The target is a tetratricopeptide repeat-containing protein from Actinomycetes.

Target sequence: PVRERVLGAEHPDTLVTRNNLAWWTGSAGDGVAARDQLAALLPVRERVLGAEHPDTLVTRNNLAWWTGSAGDGAAARDQYAALLPVRERVLGAEHPDTLSTRHGLAEWTGSAGDGAAARDQYAALLPVQERVLGAEHPHTLSTRHNLAEWTGSAGDGVAARDQYAALLPVRERVLGAEHPHTLTTRHGLAWWTGSAGDVVAAREQLAALLPVQERVLGAKHPDTLSTRQSLAWWKTRKAGRR

Starting minibinder sequence: MKALSPRYRRIAERARRNAAEVLREIASGLLSEEEVEEAREHLAAAEELLATIGLYYDLSTGYPQ

The predicted pose of the binder on its target:
Amino acid sequence: PVRERVLGAEHPDTLVTRNNLAWWTGSAGDGVAARDQLAALLPVRERVLGAEHPDTLVTRNNLAWWTGSAGDGAAARDQYAALLPVRERVLGAEHPDTLSTRHGLAEWTGSAGDGAAARDQYAALLPVQERVLGAEHPHTLSTRHNLAEWTGSAGDGVAARDQYAALLPVRERVLGAEHPHTLTTRHGLAWWTGSAGDVVAAREQLAALLPVQERVLGAKHPDTLSTRQSLAWWKTRKAGRR
Amino acid sequence: MKALSPRYRRIAERARRNAAEVLREIASGLLSEEEVEEAREHLAAAEELLATIGLYYDLSTGYPQ
Repeated sequence: PVRERVLGAEHPDTLVTRNNLAWWTGSAGDGVAARDQLAALLPVRERVLGAEHPDTLVTRNNLAWWTGSAGDGAAARDQYAALLPVRERVLGAEHPDTLSTRHGLAEWTGSAGDGAAARDQYAALLPVQERVLGAEHPHTLSTRHNLAEWTGSAGDGVAARDQYAALLPVRERVLGAEHPHTLTTRHGLAWWTGSAGDVVAAREQLAALLPVQERVLGAKHPDTLSTRQSLAWWKTRKAGRR
Repeated sequence: MKALSPRYRRIAERARRNAAEVLREIASGLLSEEEVEEAREHLAAAEELLATIGLYYDLSTGYPQ
């Protein structure tokens, strides 16, 4: 082709660096900056590589994530919904990057207010991840966790409790009993145990979890504060209280 | 402004709804003295959680810690 190459600043390797720096910017806590950096990068990658180049699609995927994290969950959902068919065509329906887009779509669909759709999207994703990635792959286990959470949020707290109960021993074995993701599964199990009607068990489970989180994460860590708040909530939910 | 995961957004929303419920229960005048103390403990825990998370959520109103 006769397309003129742009020096250094638009070299594909430089654009990879810009994409990765934006991701790290958001991971360090500045999601608005991450979104803005990816929004600026996207048209450059589209021009240099083409709109459907796999690396351009990575930037679209990352932009959707940080769009939602910066506060616009409905826009994030719409961005993932638009990206998914492109990745399915370009990479294939079972490509790990396509599955990543399905995960993002499910999560931001729920965050935008449609918990039943999020549950259904995670339920459809799970068997594909089990086959392609394996039943104990971190992304498969994350999908099981999110399916349980959205199942409960969609109104089926008994099913959510049972899903968390089945997941917990797997995460304990694969990640360890004190791994942060194992602890979030313990919290989910306790919450939906209470929601399913067993307030005493919920309080006992949260009371047992709290000192572990205080030691591992610190007393002021948001997950520790969430457990403390949940324990306090279930203390207010005695039999006969309105 | 820090990024706030979908999980923490859900935690904050639930905490707000539950705090509102407890406030209505206190206002009803029907709680025992012990129940009011439990409700106050919950509200204190919810406030600390929301303040920690809410610094990231409440950017449009401009009242960070």

All structures and binding effects described here are computed predictions, not measurements.

## Mutant 1: R10K/R14L/E25H

These replacements alter salt bridges from the binder's first helix to the target: Arg10 to Glu107, Arg14 to Glu149 and Glu25 to Arg237. The arginines also lie against target Trp150 and Trp191, respectively. Predicted affinity decreases sharply, and the starting sequence remains the parent. No reliable pose emerges, but losing charge pairs is a plausible cause.

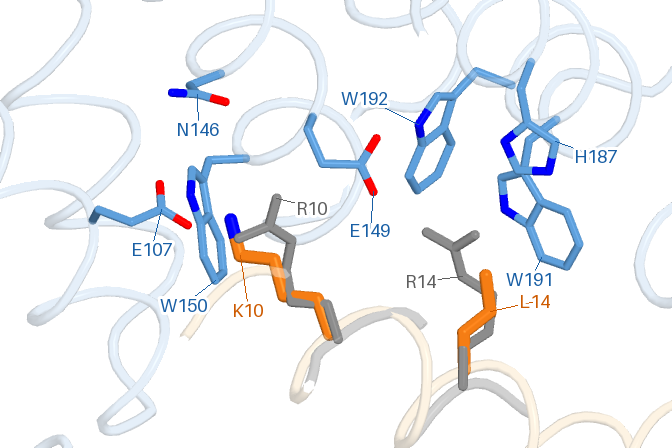
R10K and R14L on the parent's pose near target Glu107, Glu149, Trp150 and Trp191, with old side chains gray, new ones orange and target residues blue. Throughout, dashed lines are the polar contacts of just the one model drawn; only those that persist from model to model count as bonds in the text.

## Mutant 2: V22A/L49W

Binder Val22 rests on target Trp233, while Leu49, in the second helix, sits against target Leu225, Ser226 and Gln229. The calculation disfavors the pair. Ala22 loses contact, and Trp49 hydrogen-bonds to the backbone of target Pro222, but both it and binder His42 let go of Gln229. The bulky indole may disturb the second helix's fit.

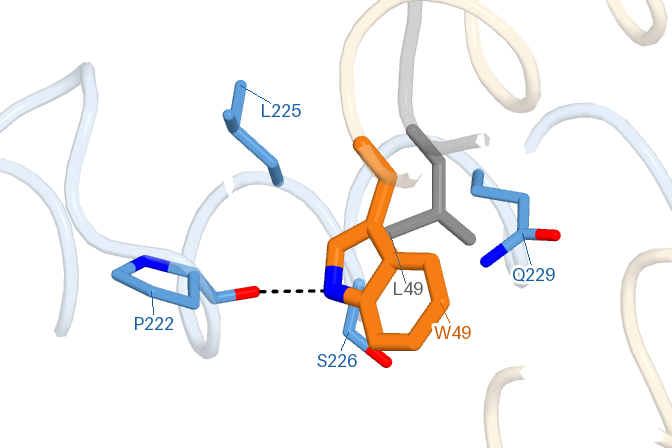
L49W beside target Pro222, Leu225, Ser226 and Gln229.

## Mutant 3: A45E

Ala45, in the binder's second helix, touches target Gln229. The predicted effect is negative. Glu45 gains a salt bridge to target Arg228, yet binder His42 no longer packs against Gln229. The longer, charged side chain perhaps costs more in fit and desolvation than its ion pair returns.

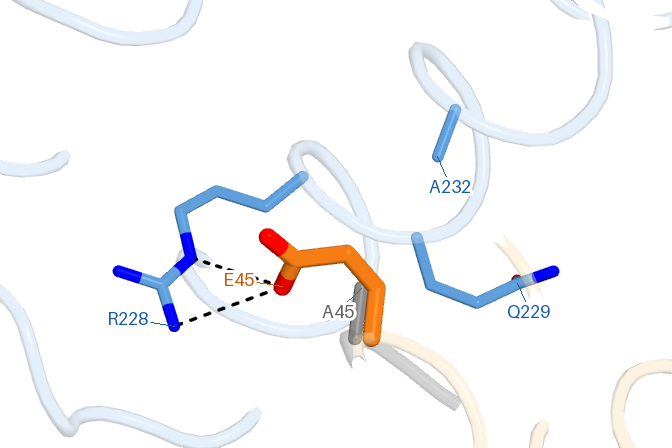
A45E with target Arg228, Gln229 and Ala232.

## Mutant 4: R10Y/V22A

Binder Arg10 engages target Glu107 and Trp150, and Val22 meets target Trp233. This mutant is much less likely to bind, by the model, and cannot be placed reliably. V22A also appeared in the milder mutant 2, so suspicion falls on Tyr10, which cannot form the salt bridge.

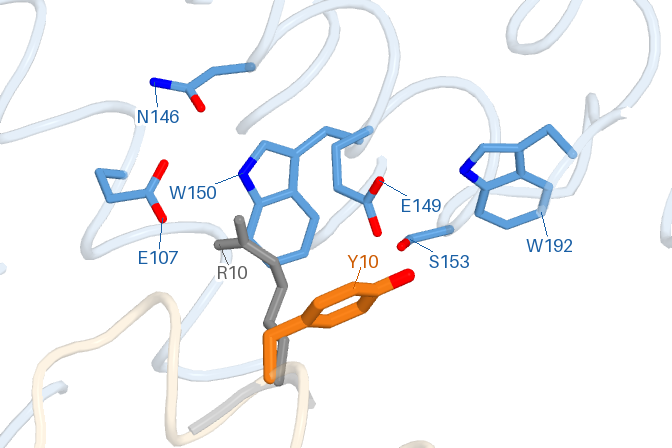
R10Y on the parent's pose, near target Glu107 and Trp150.

## Mutant 5: A3I/E25Q/E34S

Ala3, in the binder's N-terminal loop, touches target Ser69, Glu25 pairs with target Arg237, and Glu34 has no lasting partner. The combination is predicted to be deleterious. Without a dependable pose, crowding at position 3 and loss of the charge at 25 are only guesses.

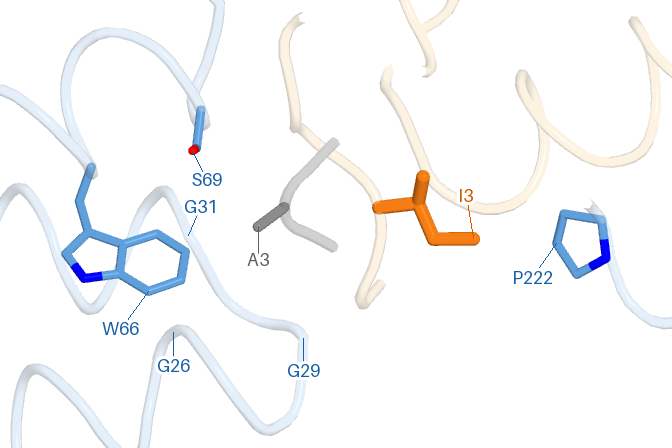
A3I on the parent's pose, near target Gly31 and Ser69.

## Mutant 6: G62D

Gly62, in the binder's C-terminal loop, makes no persistent contact with the target. Predicted affinity increases, and this becomes the parent sequence. Asp62 only grazes target Trp65, so its own contacts explain little. Binder Leu59 now meets target Ser27, and Arg10 reaches target Glu149. Replacing a flexible glycine may help organize the loop.

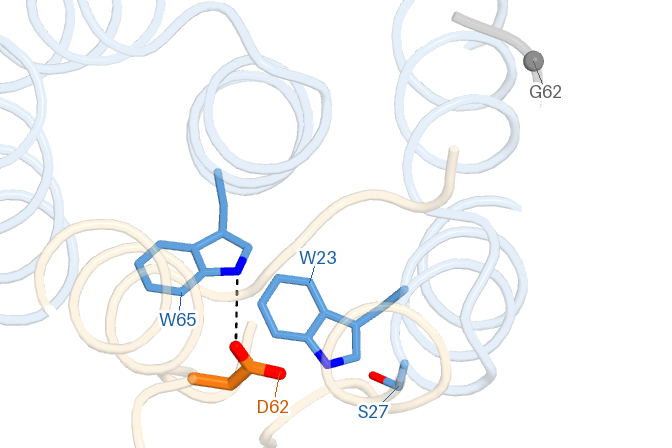
G62D near target Trp23, Ser27 and Trp65.

## Mutant 7: T52N/T61G/Q65F

Binder Thr52 rests on target Leu225, Thr61 brushes target Trp65, His103 and Asn146, and the terminal Gln65 lies on target Trp23. The calculation favors the set, and all three replacements carry forward. Asn52 keeps Leu225, the Gly61 backbone hydrogen-bonds to target His181, and Phe65 contacts both Trp23 and Trp65 of the target. Aromatic packing and glycine's backbone freedom could both contribute, though neither is tested alone.

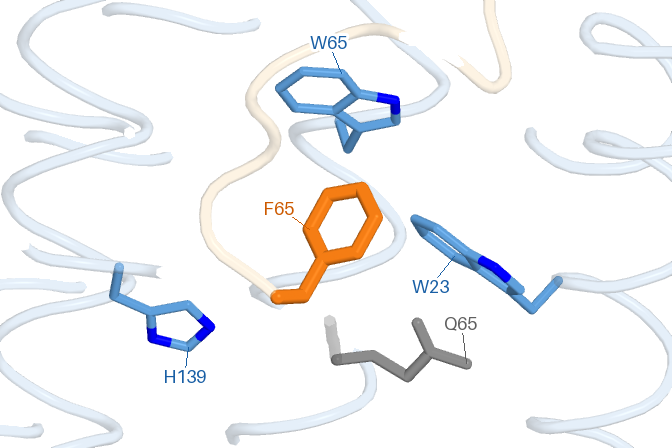
Q65F beside target Trp23 and Trp65.

## Mutant 8: A3P

Binder Ala3 lies against target Ser69, beside the backbone hydrogen bond from binder Leu4 to that serine. The replacement is predicted to be deleterious. Pro3 contacts target Gly31 instead, suggesting that its rigid ring fits this loop less well.

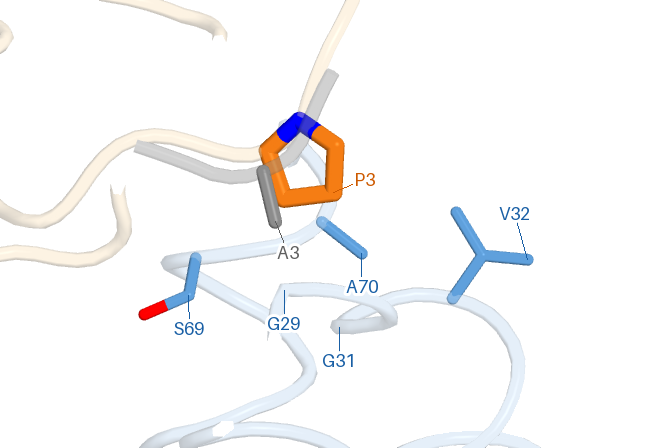
A3P near target Gly31 and Ser69.

## Mutant 9: E41Q/L49T

In the binder's second helix, Glu41 skims target Ala232 and Lys235, while Leu49 nestles against target Leu225, Ser226 and Gln229. The predicted effect is strongly negative, and the pose is uncertain. Threonine is shorter, more polar and a poorer helix former than leucine, making L49T the likelier cause, although E41Q cannot be excluded.

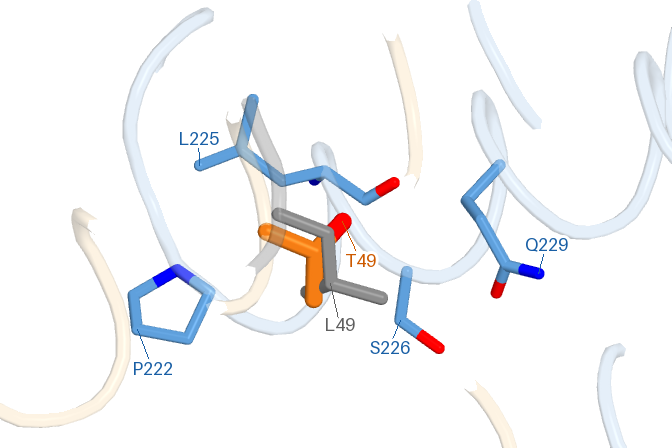
L49T with target Pro222, Leu225, Ser226 and Gln229.

## Mutant 10: R16E/A46V

Arg16, in the binder's first helix, has no regular target partner, and Ala46, in the second, just reaches target Gln229. By the model, this mutant is more likely to bind, and it becomes the parent sequence. Val46 now packs against Gln229, although binder His42 loses its packing there and the salt bridge from binder Glu35 to target Lys238 disappears. Valine may fill spare room, but Glu16, still without contacts, could contribute through charge or helix stability.

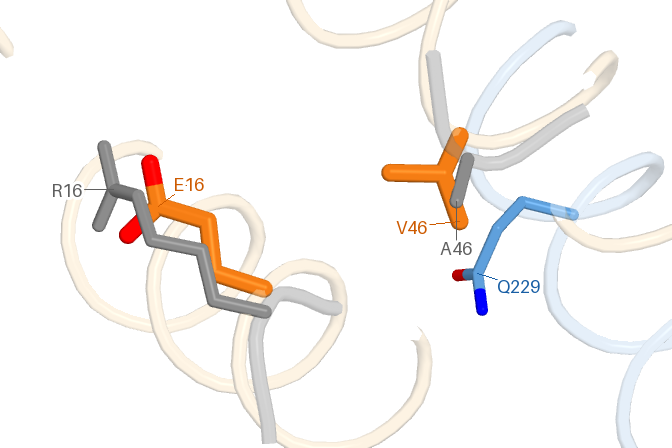
A46V and R16E, shown with target Gln229.

## Mutant 11: N18E

Asn18, in the binder's first helix, leans on target Trp233. The replacement is predicted to be neutral and is not retained. Glu18 keeps that contact and hydrogen-bonds to target Gln229, while binder Tyr57 loses its packing on target Ser69. The gains and losses may cancel.

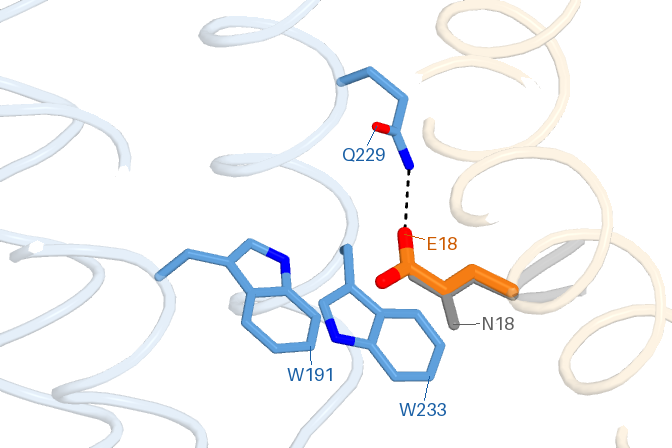
N18E beside target Gln229 and Trp233.

## Mutant 12: A15L/F65A

Binder Ala15 touches target Gln229 from the first helix, and Phe65 lies on target Trp23. The calculation strongly disfavors the pair. Both new residues keep those partners, but binder Val46 and Leu49 lose Gln229, and Ile11 loses target Ser226. Leu15 may wedge the helices away, while Ala65 offers far less surface than an aromatic ring.

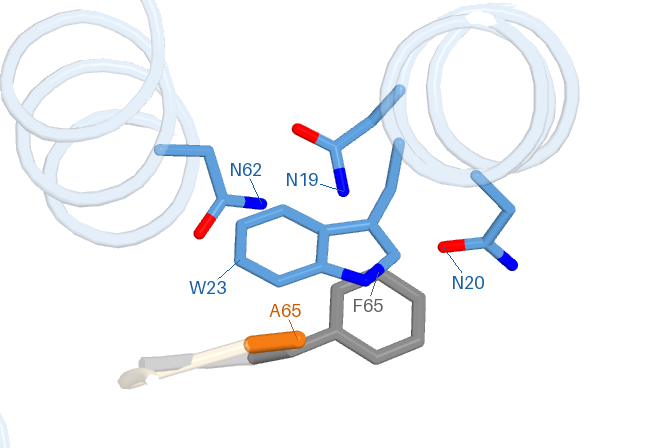
F65A near target Trp23.

## Mutant 13: I11R/A45D

Binder Ile11 sits on target Ser226, and Ala45 on target Gln229. Predicted affinity decreases. Arg11 hydrogen-bonds to target His187 and Ser226, and Asp45 contacts target Arg228 and Gln229. Confining charges where nonpolar groups sat may outweigh these contacts, consistent with the A45E result.

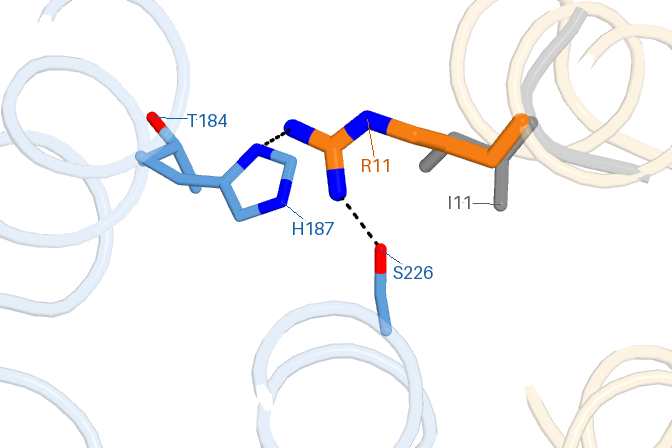
I11R with target Thr184, His187 and Ser226.

## Mutant 14: R7L/A15V

In the binder's first helix, Arg7 forms a salt bridge with target Asp223, and Ala15 meets target Gln229. The predicted effect is negative and large. Leu7 makes no sustained contact, while Val15 stays on Gln229. The missing salt bridge is a likely cause, though both mutants that enlarge position 15 fare badly.

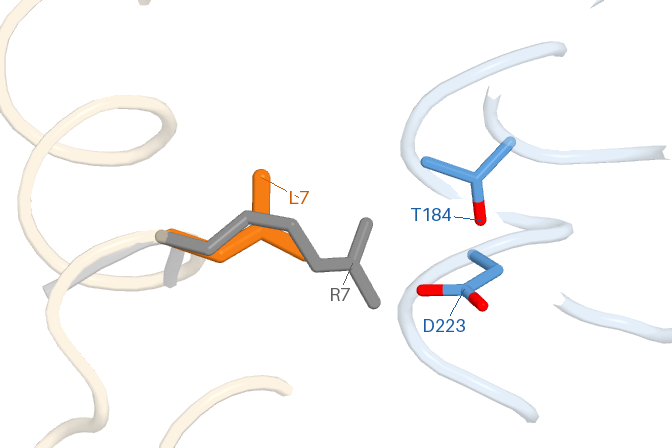
R7L near target Thr184 and Asp223.

## Mutant 15: P6K/S60R

Pro6, early in the binder's first helix, nests among target Trp65, Glu107 and Trp108, while the Ser60 backbone hydrogen-bonds to target His181. The pair is predicted to be highly deleterious. Lys6 forms a salt bridge with Glu107 but leaves Trp65, Arg60 disengages, and binder Leu4 loses its backbone bond to target Ser69. The new ion pair apparently cannot compensate for loosening both ends of the binder.

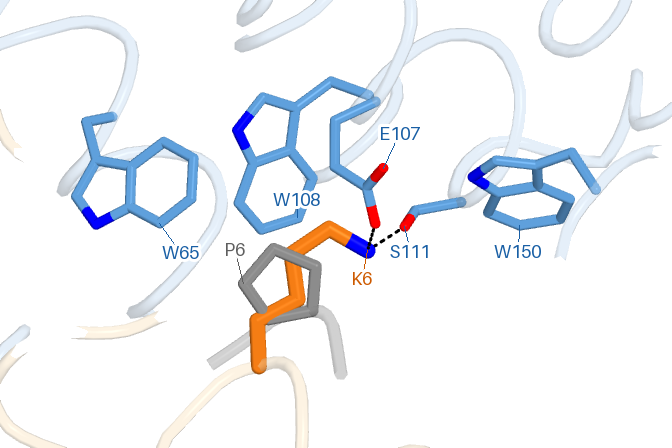
P6K among target Trp65, Glu107 and Trp108.

## What the predictions favor

The best design is mutant 10, carrying R16E/A46V/T52N/T61G/G62D/Q65F. It is predicted to bind far better than the starting sequence, with a confidently modelled interface.

Final sequence: MKALSPRYRRIAERAERNAAEVLREIASGLLSEEEVEEAREHLAAVEELLANIGLYYDLSGDYPF

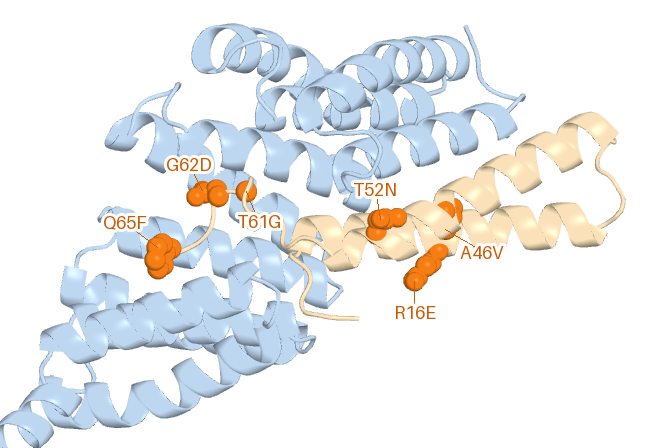
The final complex, with the target pale blue, the binder pale orange and side chains that differ from the start as orange spheres.

The predictions favor a first helix that presents arginines at binder positions 7, 10 and 14 to target Asp223, Glu107 and Glu149, with Glu25 opposite target Arg237. They also favor compact nonpolar side chains: binder Pro6 between target Trp65 and Trp108, Ile11 on Ser226 and Val22 on Trp233. Around target Gln229, fit appears to matter most, with alanines at binder positions 15 and 45, valine at 46 and leucine at 49, alongside the hydrogen bond from His42.

In the binder's loops, the preferred pattern is Ala3 and the Leu4 backbone at target Ser69, Gly61 followed by Asp62, and an aromatic residue at 65 against target Trp23. Since most replacements come in groups, many of these preferences are tentative. The calculations argue against removing the arginines, putting proline at 3, enlarging 15, greatly changing the size of 49, or placing charges at 6, 11 or 45, even when a new salt bridge or hydrogen bond results.